# Mutating an antibody against an actinomycete protein

The target was a protein often found in actinomycetes clustered with signal peptidase and/or RNaseHII.

Target sequence: MSAEDLEKYETEMELQLYREYRDVVGLFSYVIETERRFYLANEYKIEVRNTADGEVFFELSLRDAWVWDMFRPARFVKNVRVVTFKDVNVEELTKAEL

Starting antibody Fv, with heavy chain (HC) and light chain (LC) each numbered sequentially: VH: QVQLQESGPGLVKPSETLSLTCTVSGGSISSSNYRWGWIRQPPGKGLEWIGSISYSGSTNYNPSLKSRVTISVDTSKNQFSLKMNSMTAADTAVYYCARHYRKPVSDRLGLRVPFIDYWGQGTLVTVSS VL: QSALTQPPSVSGAPGQRVAISCTGSSASTVLKVAVHWYQQLPRTAPKLLIYGNNKRPSGVPDRFSGSQSGTSASLVITGLQPEDEADYFCQSREIFFRADVFGTGTKVTVL

Computed backbone of the complex, before any changes:
């Protein structure tokens, strides 16, 4: 993260979110990215489902997770269920050995 | 075969807004597998990612440029566009449009960082009085 | 200012091996996810060379290879050819910003 990037933050909430993310990202095995936000998690499950009208959507079940949300008072959550009609990206994070 | 072609003015005055359009041919812009993006390269320097947009209008921007950049898409014309406000001499660069491929979820670990599989030829934009 | 740093230049004689590093800051999350590489020949647009750390698109010779470990990625060119003289860029993603990031670029010179 460059100093110039940090200077683009205009609110204390954005800075707090960045600091928390930086401090916690190493605790998780996966990043799960939807169109609107991302999650860090140690376990995930993706199910493909249909509405009554036949429209396809994804249901994510995340365990031991952290939610990227500036307005959420508690971002660590034991279980998160996420529904989205858009793409879901999952990437396994490369961890350095200790 | 997909082709991308930038169009727009080659000369912009300081403080004015750059407006570029990328026309996509040989393929449809309306696909969930792709994001449509802009990259610039100042003469003799490296590549700087500006941002990308999905066909549904979802944008991602370089945080260093976010306050003055707008990317938009017009699926009916098979085009996407860049507007950049408050241009300065430091914004003189070759501007590329690009197709970013993102593999949809197809296995437990099947997603990855989007990569650019097609680039436009680039258009030089000079910011000068 | 890029979160991904590459040496400004490397050189080798025809037939030799050259390697290009791409390193991230320990405070950055780039290179913890997939890395891609692009080749830019003189006066041309870049083109995809390596994706997903180590995969070659059709038409890219097998003398180009990539790897990723920890906060570092590497592009290796074996059997260096005169037509390999170009600029090479790595690319990854800064997850927090949902932003793609290019490396600083490396000029390869064939002696």
């Amino acid at each position: 993260m460059s100093a110039e990037d940090l200077e683009k933050y205009e609110t204390e909430m954005e800075l707090q979110l960045y600091r928390e993310y930086r401090d916690v990202v190493g605790l998780f095995s996966y990043v799960i990215e939807t169109e609107r936000r991302f999650y860090l998690a140690n376990e995930y499950k993706i199910e493909v489902r249909n509405t009554a009208d036949g429209e396809v959507f994804f249901e994510l079940s995340l365990r031991d997770a952290w939610v990227w949300d500036m307005f959420r008072p508690a971002r660590f959550v034991k279980n998160v269920r996420v529904v989205t009609f858009k793409d879901v990206n999952v990437e396994e994070l490369t961890k350095a050995e200790l | 075969q997909v082709q991308l072609q930038e169009s727009g003015p080659g000369l912009v005055k300081p403080s004015e807004t750059l407006s570029l359009t990328c026309t996509v041919s040989g393929g449809s812009i309306s696909s969930s597998n792709y994001r449509w993006g802009w990259i610039r390269q100042p003469p003799g320097k490296g590549l700087e990612w500006i941002g990308s947009i999905s066909y549904s209008g979802s944008t991602n921007y370089n945080p260093s440029l976010k306050s003055r950049v707008t990317i938009s898409v017009d699926t009916s014309k098979n085009q996407f566009s860049l507007k950049m406000n408050s241009m300065t001499a430091a914004d003189t660069a070759v501007y590329y449009c690009a197709r970013h491929y993102r593999k949809p979820v197809s296995d437990r670990l099947g997603l990855r960082v989007p990569f650019i599989d097609y680039w436009g030829q680039g258009t030089l934009v000079t910011v000068s009085s | 200012q890029s979160a991904l740093t590459q040496p400004p230049s490397v050189s080798g004689a025809p037939g030799q091996r050259v390697a290009i590093s791409c390193t991230g800051s320990s405070a950055s999350t780039v290179l913890k996810v997939a890395v891609h590489w692009y080749q830019q020949l003189p006066r041309t647009a870049p083109k995809l060379l390596i994706y997903g750390n180590n995969k070659r698109p059709s038409g890219v010779p097998d003398r180009f290879s990539g790897s990723q470990s920890g906060t570092s990625a590497s592009l290796v060119i074996t059997g260096l050819q005169p037509e390999d003289e170009a600029d090479y860029f790595c690319q990854s993603r800064e997850i927090f910003f949902r932003a793609d990031v290019f490396g600083t670029g490396t000029k390869v010179t064939v002696l």

All structures and mutation effects described here were computed predictions, not measurements.

## Design 1

The starting antibody, the first baseline, received L to F at HC position 109 and F to K at LC position 97. HC L109 had no consistent target contact, while LC F97 rested against target Y9.

The design was predicted to bind far more weakly and was dropped. No reliable pose emerged, though putting a charge in place of an aromatic ring may have cost packing.

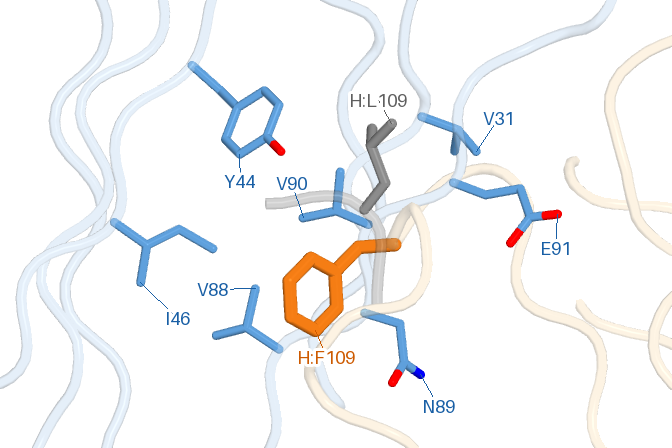
L (gray) to F (orange) at HC position 109, in the baseline pose, with target residues including I46, V88 and V90 in blue. The close-ups each come from a single predicted structure, whose polar contacts are dashed; the text counts only contacts that most of the models share.

## Design 2

L to H at HC position 109 was paired with R to E at LC position 98. HC L109 lacked a stable partner, but LC R98 packed against target E33 and R37, formed a salt bridge with E33 and hydrogen-bonded to the T34 and E35 backbone.

These mutations were expected to reduce affinity sharply, so the baseline stood. The complex could not be modelled confidently. Glutamate would plausibly be repelled by this acidic stretch.

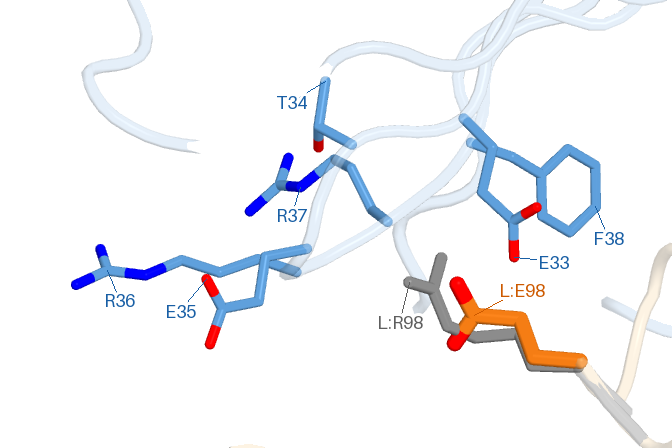
R to E at LC position 98, in the baseline pose, with target E33 through F38.

## Design 3

The HC received N to Y at position 60 and L to I at position 109. Neither original residue touched the target consistently.

Predicted to bind far more tightly, this design became the baseline. HC Y60 only grazed target E33 and D87, and HC I109 found no steady partner. Elsewhere, HC Y55 gained packing against target D87 and LC T29 against target R22, while HC R102 lost its packing with target N89 and LC T29 its hydrogen bond to target Y21. These shifts did not clearly explain so large a gain.

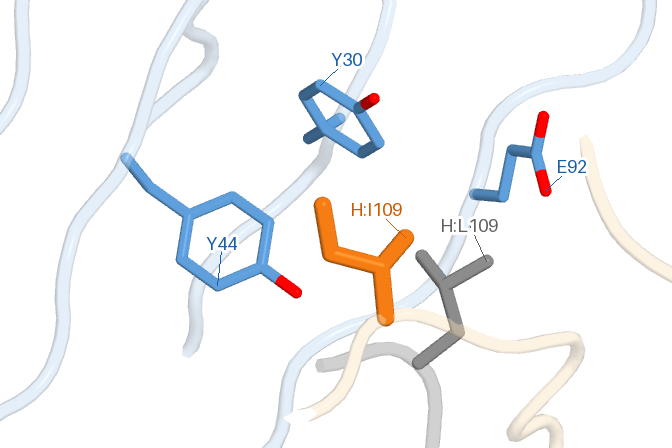
L to I at HC position 109, with target Y30, Y44 and E92.

## Design 4

This design combined L to F at HC position 111 with F to L at LC position 96. HC L111 lay against target E92, and LC F96 nestled among target E14, L17, Y18, Y21, F38 and W68.

By the model, it was much less likely to bind, and it was discarded. Its pose was uncertain, but leucine may have been too small for that largely aromatic pocket.

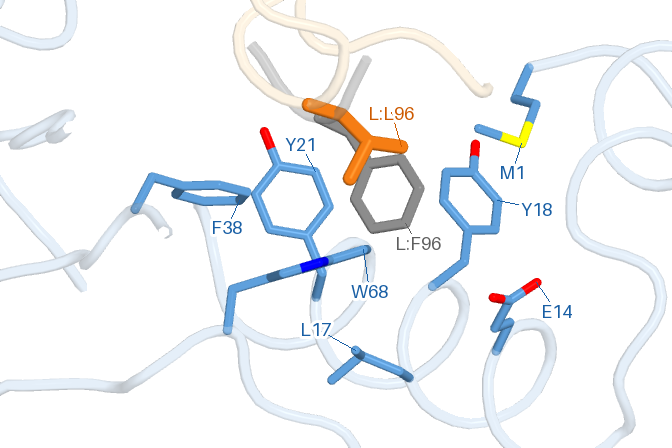
F to L at LC position 96, with target L17, Y18, Y21, F38 and W68.

## Design 5

Next came S to W at HC position 54 and F to H at LC position 96. HC S54 brushed target D87, while LC F96 occupied the aromatic pocket.

Much weaker binding was predicted, and neither mutation was kept. No dependable pose was found. Histidine's ring may have been too polar for the pocket, or tryptophan too bulky for the serine's place.

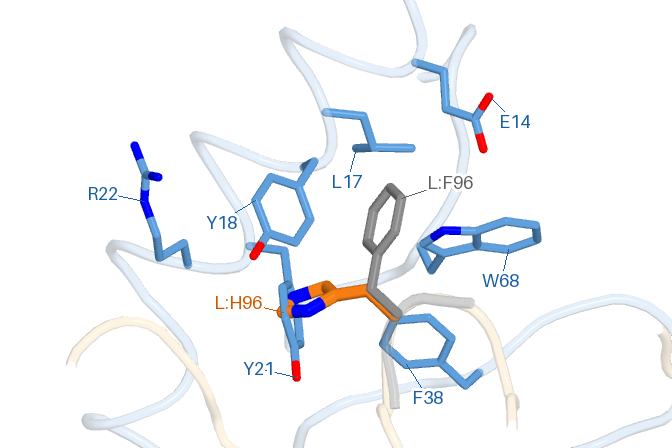
F to H at LC position 96, in the baseline pose, with target L17, Y18, Y21 and W68.

## Design 6

The LC received V to R at position 33 and R to S at position 98. LC V33 packed against target E91. LC R98 lay along target E33 and hydrogen-bonded to the T34 and E35 backbone.

The pair was expected to reduce affinity greatly and was set aside. The model settled on no clear arrangement, but serine was probably too short to replace arginine's hydrogen bonds.

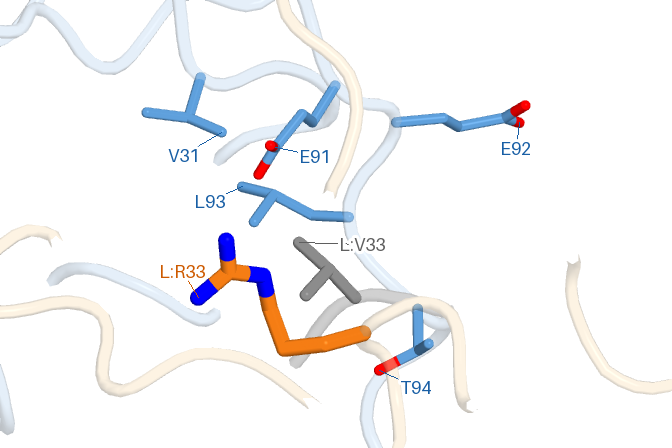
V to R at LC position 33, in the baseline pose, with target V31 and E91 through T94.

## Design 7

T to S at LC position 29 accompanied I to R at LC position 95. The threonine touched target Y21 and R22, and the isoleucine sat against target Y21, V31 and F38.

The baseline stayed, as this design was predicted to bind far more weakly. It had no trustworthy pose, though burying a charge in a hydrophobic patch was a likely penalty.

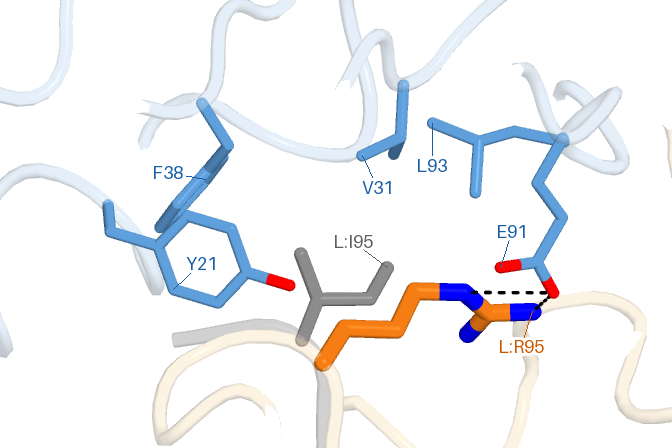
I to R at LC position 95, with target Y21, V31, F38, E91 and L93.

## Design 8

The mutations were S to H at HC position 58 and F to P at LC position 97. HC S58 lightly touched target E35 and D87, and LC F97 skimmed target E14 and Y18.

The model rated binding much less likely, and both were dropped. No reliable structure showed why, but proline could have distorted the loop carrying LC F96 and R98.

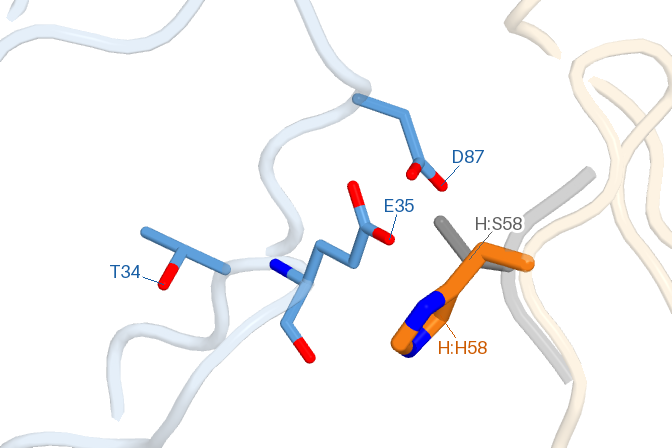
S to H at HC position 58, in the baseline pose, with target T34, E35 and D87.

## Design 9

The HC received R to S at position 35 and D to K at position 107. HC R35 formed salt bridges with target E33 and D87, while HC D107 grazed target I46.

Together they were expected to enhance affinity, and both entered the baseline. Neither new residue held a steady contact, so the contacts left the gain unexplained. Replacing aspartate with lysine may have suited the acidic target enough to offset the lost salt bridges.

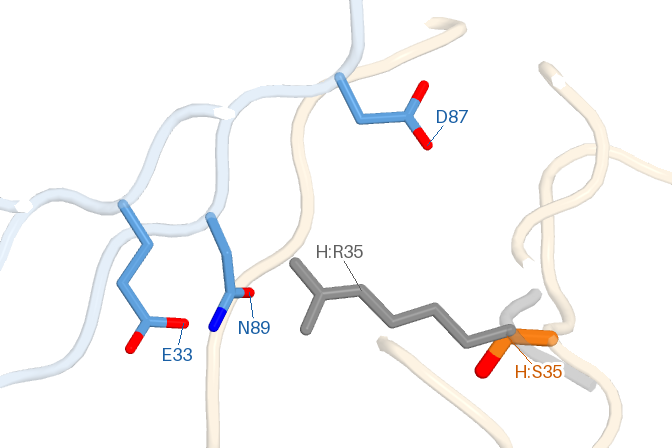
R to S at HC position 35, with target E33, D87 and N89.

## Design 10

Y to A at HC position 60 came with I to L at HC position 109. The tyrosine brushed target T34 and E35, and the isoleucine now packed against target I46.

This design was predicted to bind much more weakly and was not kept. Neither replacement engaged the target consistently. HC S54 and S56 lost hydrogen bonds to target D87, and LC R98 lost packing with target F38. One or both of the replaced residues may have helped position the binding loops.

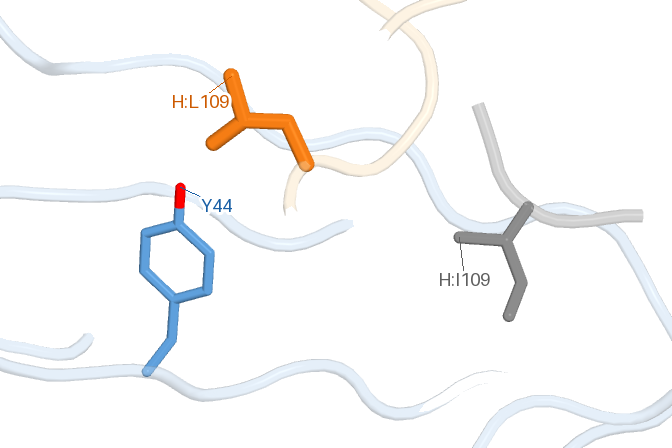
I to L at HC position 109, in the new pose, with target Y44.

## Design 11

The HC received S to V at position 56 and V to A at position 113. HC S56 hydrogen-bonded to target D87, while HC V113 met target E91 through packing and a backbone hydrogen bond.

Predicted affinity was about the same, and the baseline was retained. HC V56 packed against target K86 and D87, whereas HC A113 had no lasting contact. Gains and losses may have cancelled.

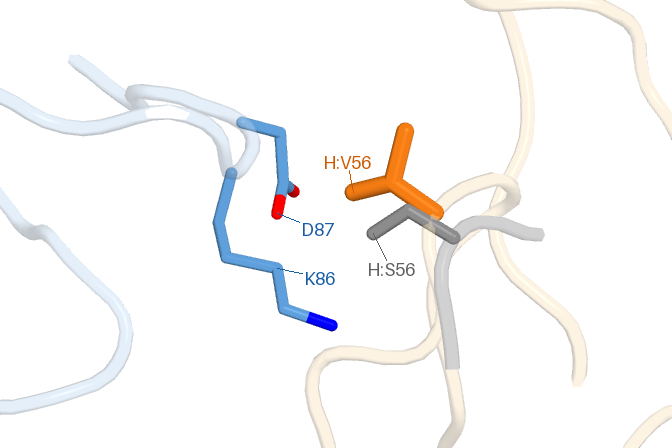
S to V at HC position 56, with target K86 and D87.

## Design 12

S to R at HC position 58 joined R to S at LC position 98. HC S58 rested on target E35. LC R98 hydrogen-bonded to the target T34 and E35 backbone and packed against R37 and F38.

A large loss of affinity was expected, so neither was adopted. The pose was unresolved. Like Designs 2 and 6, this suggested a need for LC R98, although each carried a second mutation.

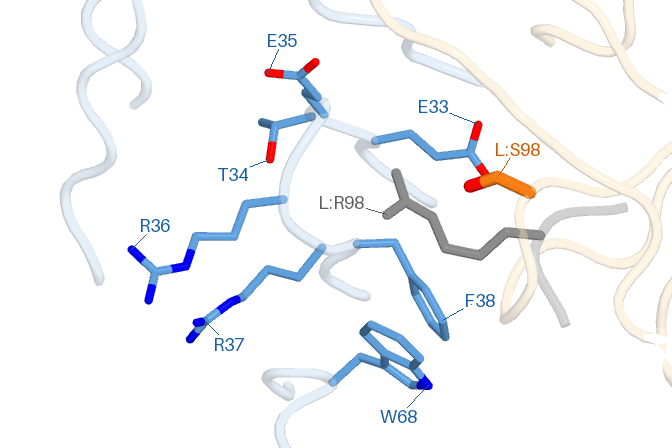
R to S at LC position 98, in the baseline pose, with target E33 through F38 and W68.

## Design 13

This design carried I to L at HC position 109 and R to W at LC position 93. HC I109 contacted target I46, and LC R93 formed a salt bridge with target E33.

It was far less likely to bind, by the model, leaving the baseline unchanged. No convincing pose emerged. Tryptophan could not supply the salt bridge, and the leucine, shared with Design 10, may also have contributed.

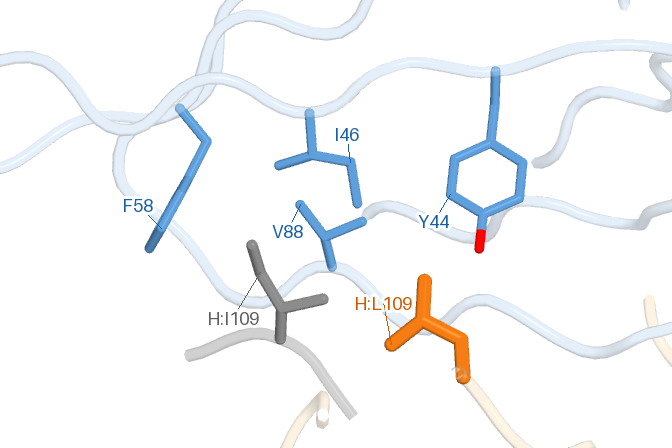
I to L at HC position 109, in the baseline pose, with target Y44, I46, F58 and V88.

## Design 14

The LC received K to G at position 32 and R to K at position 93. LC K32 shared a backbone hydrogen bond with target T94, and LC R93 paired with target E33.

The result was predicted to bind far more weakly and was discarded. Yet LC G32 kept the backbone bond, and LC K93 formed salt bridges with target E33 and E91. Packing was lost between LC V33 and target E91 and between LC Q68 and target T94, perhaps because glycine loosened its loop.

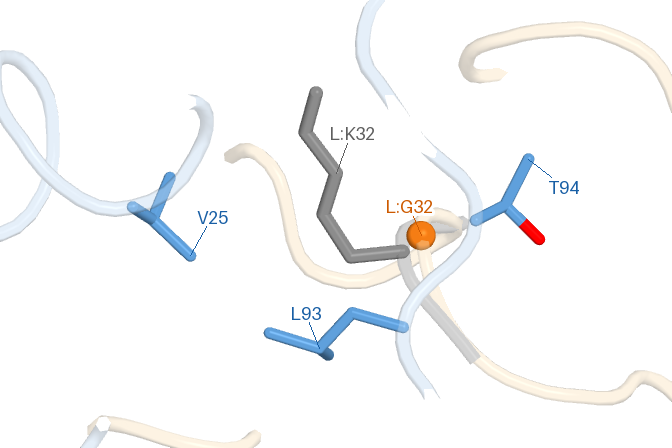
K to G at LC position 32, with target V25, L93 and T94.

## Design 15

R to Y at HC position 112 was combined with V to A at LC position 30. HC R112 bonded backbone to backbone with target V90, while LC V30 had no regular contact.

Tighter binding was predicted, making this the baseline. HC Y112 kept that bond, packed against target V31, E33 and E91, and added a backbone hydrogen bond to E91. LC A30 stayed unengaged, so the tyrosine's broad ring was the likelier contributor.

Target D87 exchanged hydrogen bonds from HC S54 and S56 for one from HC Y55 and a salt bridge with HC R108. HC R102 regained packing with target N89, while HC L111 lost it with target V90.

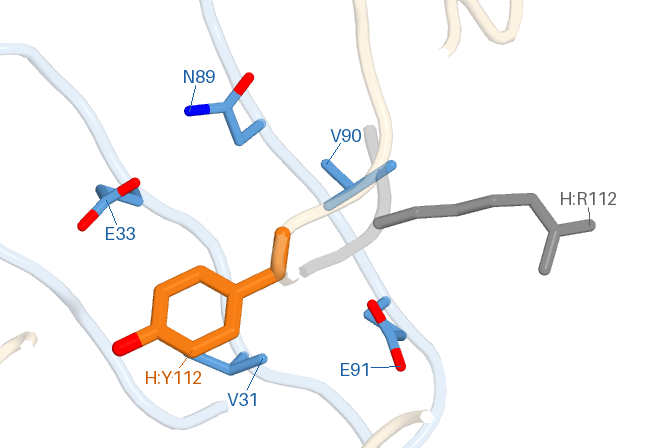
R to Y at HC position 112, in the new pose, with target V31, E33, V90 and E91.

## Design 16

The HC received Y to N at position 55 and Y to M at position 60. HC Y55 packed against and hydrogen-bonded to target D87, and HC Y60 grazed target E35.

These mutations were expected to reduce affinity severely and were dropped. Neither new residue kept a steady contact. HC R102 lost packing with target N89, and HC R108 lost hydrogen bonds to the target F85 and V88 backbone, suggesting that one or both tyrosines supported the neighbouring loop.

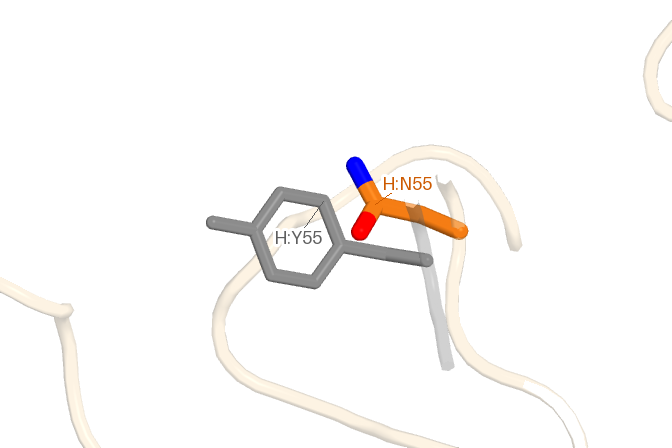
Y to N at HC position 55, in the new pose, with no target residue close enough to show.

## What the predictions favored

Design 15 was the best overall, predicted to bind far more tightly than the start. Its HC carried R to S at position 35, N to Y at 60, D to K at 107, L to I at 109 and R to Y at 112. Its LC carried V to A at position 30.

Final sequence: VH: QVQLQESGPGLVKPSETLSLTCTVSGGSISSSNYSWGWIRQPPGKGLEWIGSISYSGSTYYNPSLKSRVTISVDTSKNQFSLKMNSMTAADTAVYYCARHYRKPVSKRIGLYVPFIDYWGQGTLVTVSS VL: QSALTQPPSVSGAPGQRVAISCTGSSASTALKVAVHWYQQLPRTAPKLLIYGNNKRPSGVPDRFSGSQSGTSASLVITGLQPEDEADYFCQSREIFFRADVFGTGTKVTVL

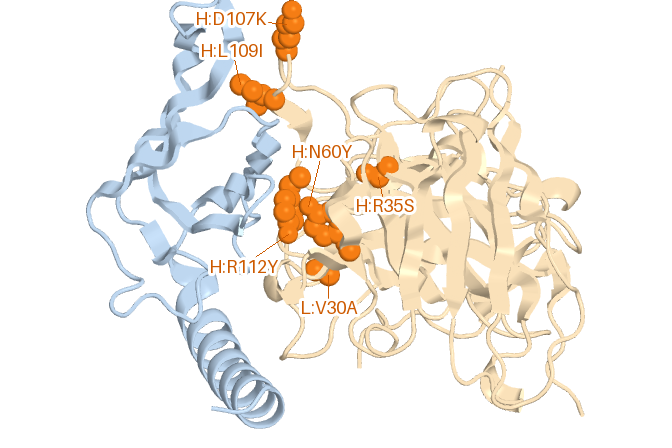
The final complex, with the target pale blue, the antibody pale orange and mutated side chains as orange spheres.

Because mutations came in pairs, individual preferences remained inferences. In the LC, the predictions favored hydrophobic I95 against target Y21 and F38, aromatic F96 between the target helix and W68, and long, positive R98 beside target E33 and the adjoining backbone.

In the HC, they favored backbone hydrogen bonds from R108, G110 and Y112 along the target strand at V88 and V90. Around these, branched I109 met target I46 and F58, aromatic Y112 covered target V31, E33 and E91, and Y55 joined positive R102 and R108 at target D87. Tyrosine also seemed preferred at HC position 60, despite little contact.

The predictions argued against adding charge or polarity at LC positions 95 to 97, replacing LC R93 or R98, enlarging HC S58, restoring leucine at HC position 109, and placing glycine at LC position 32 or proline at LC position 97.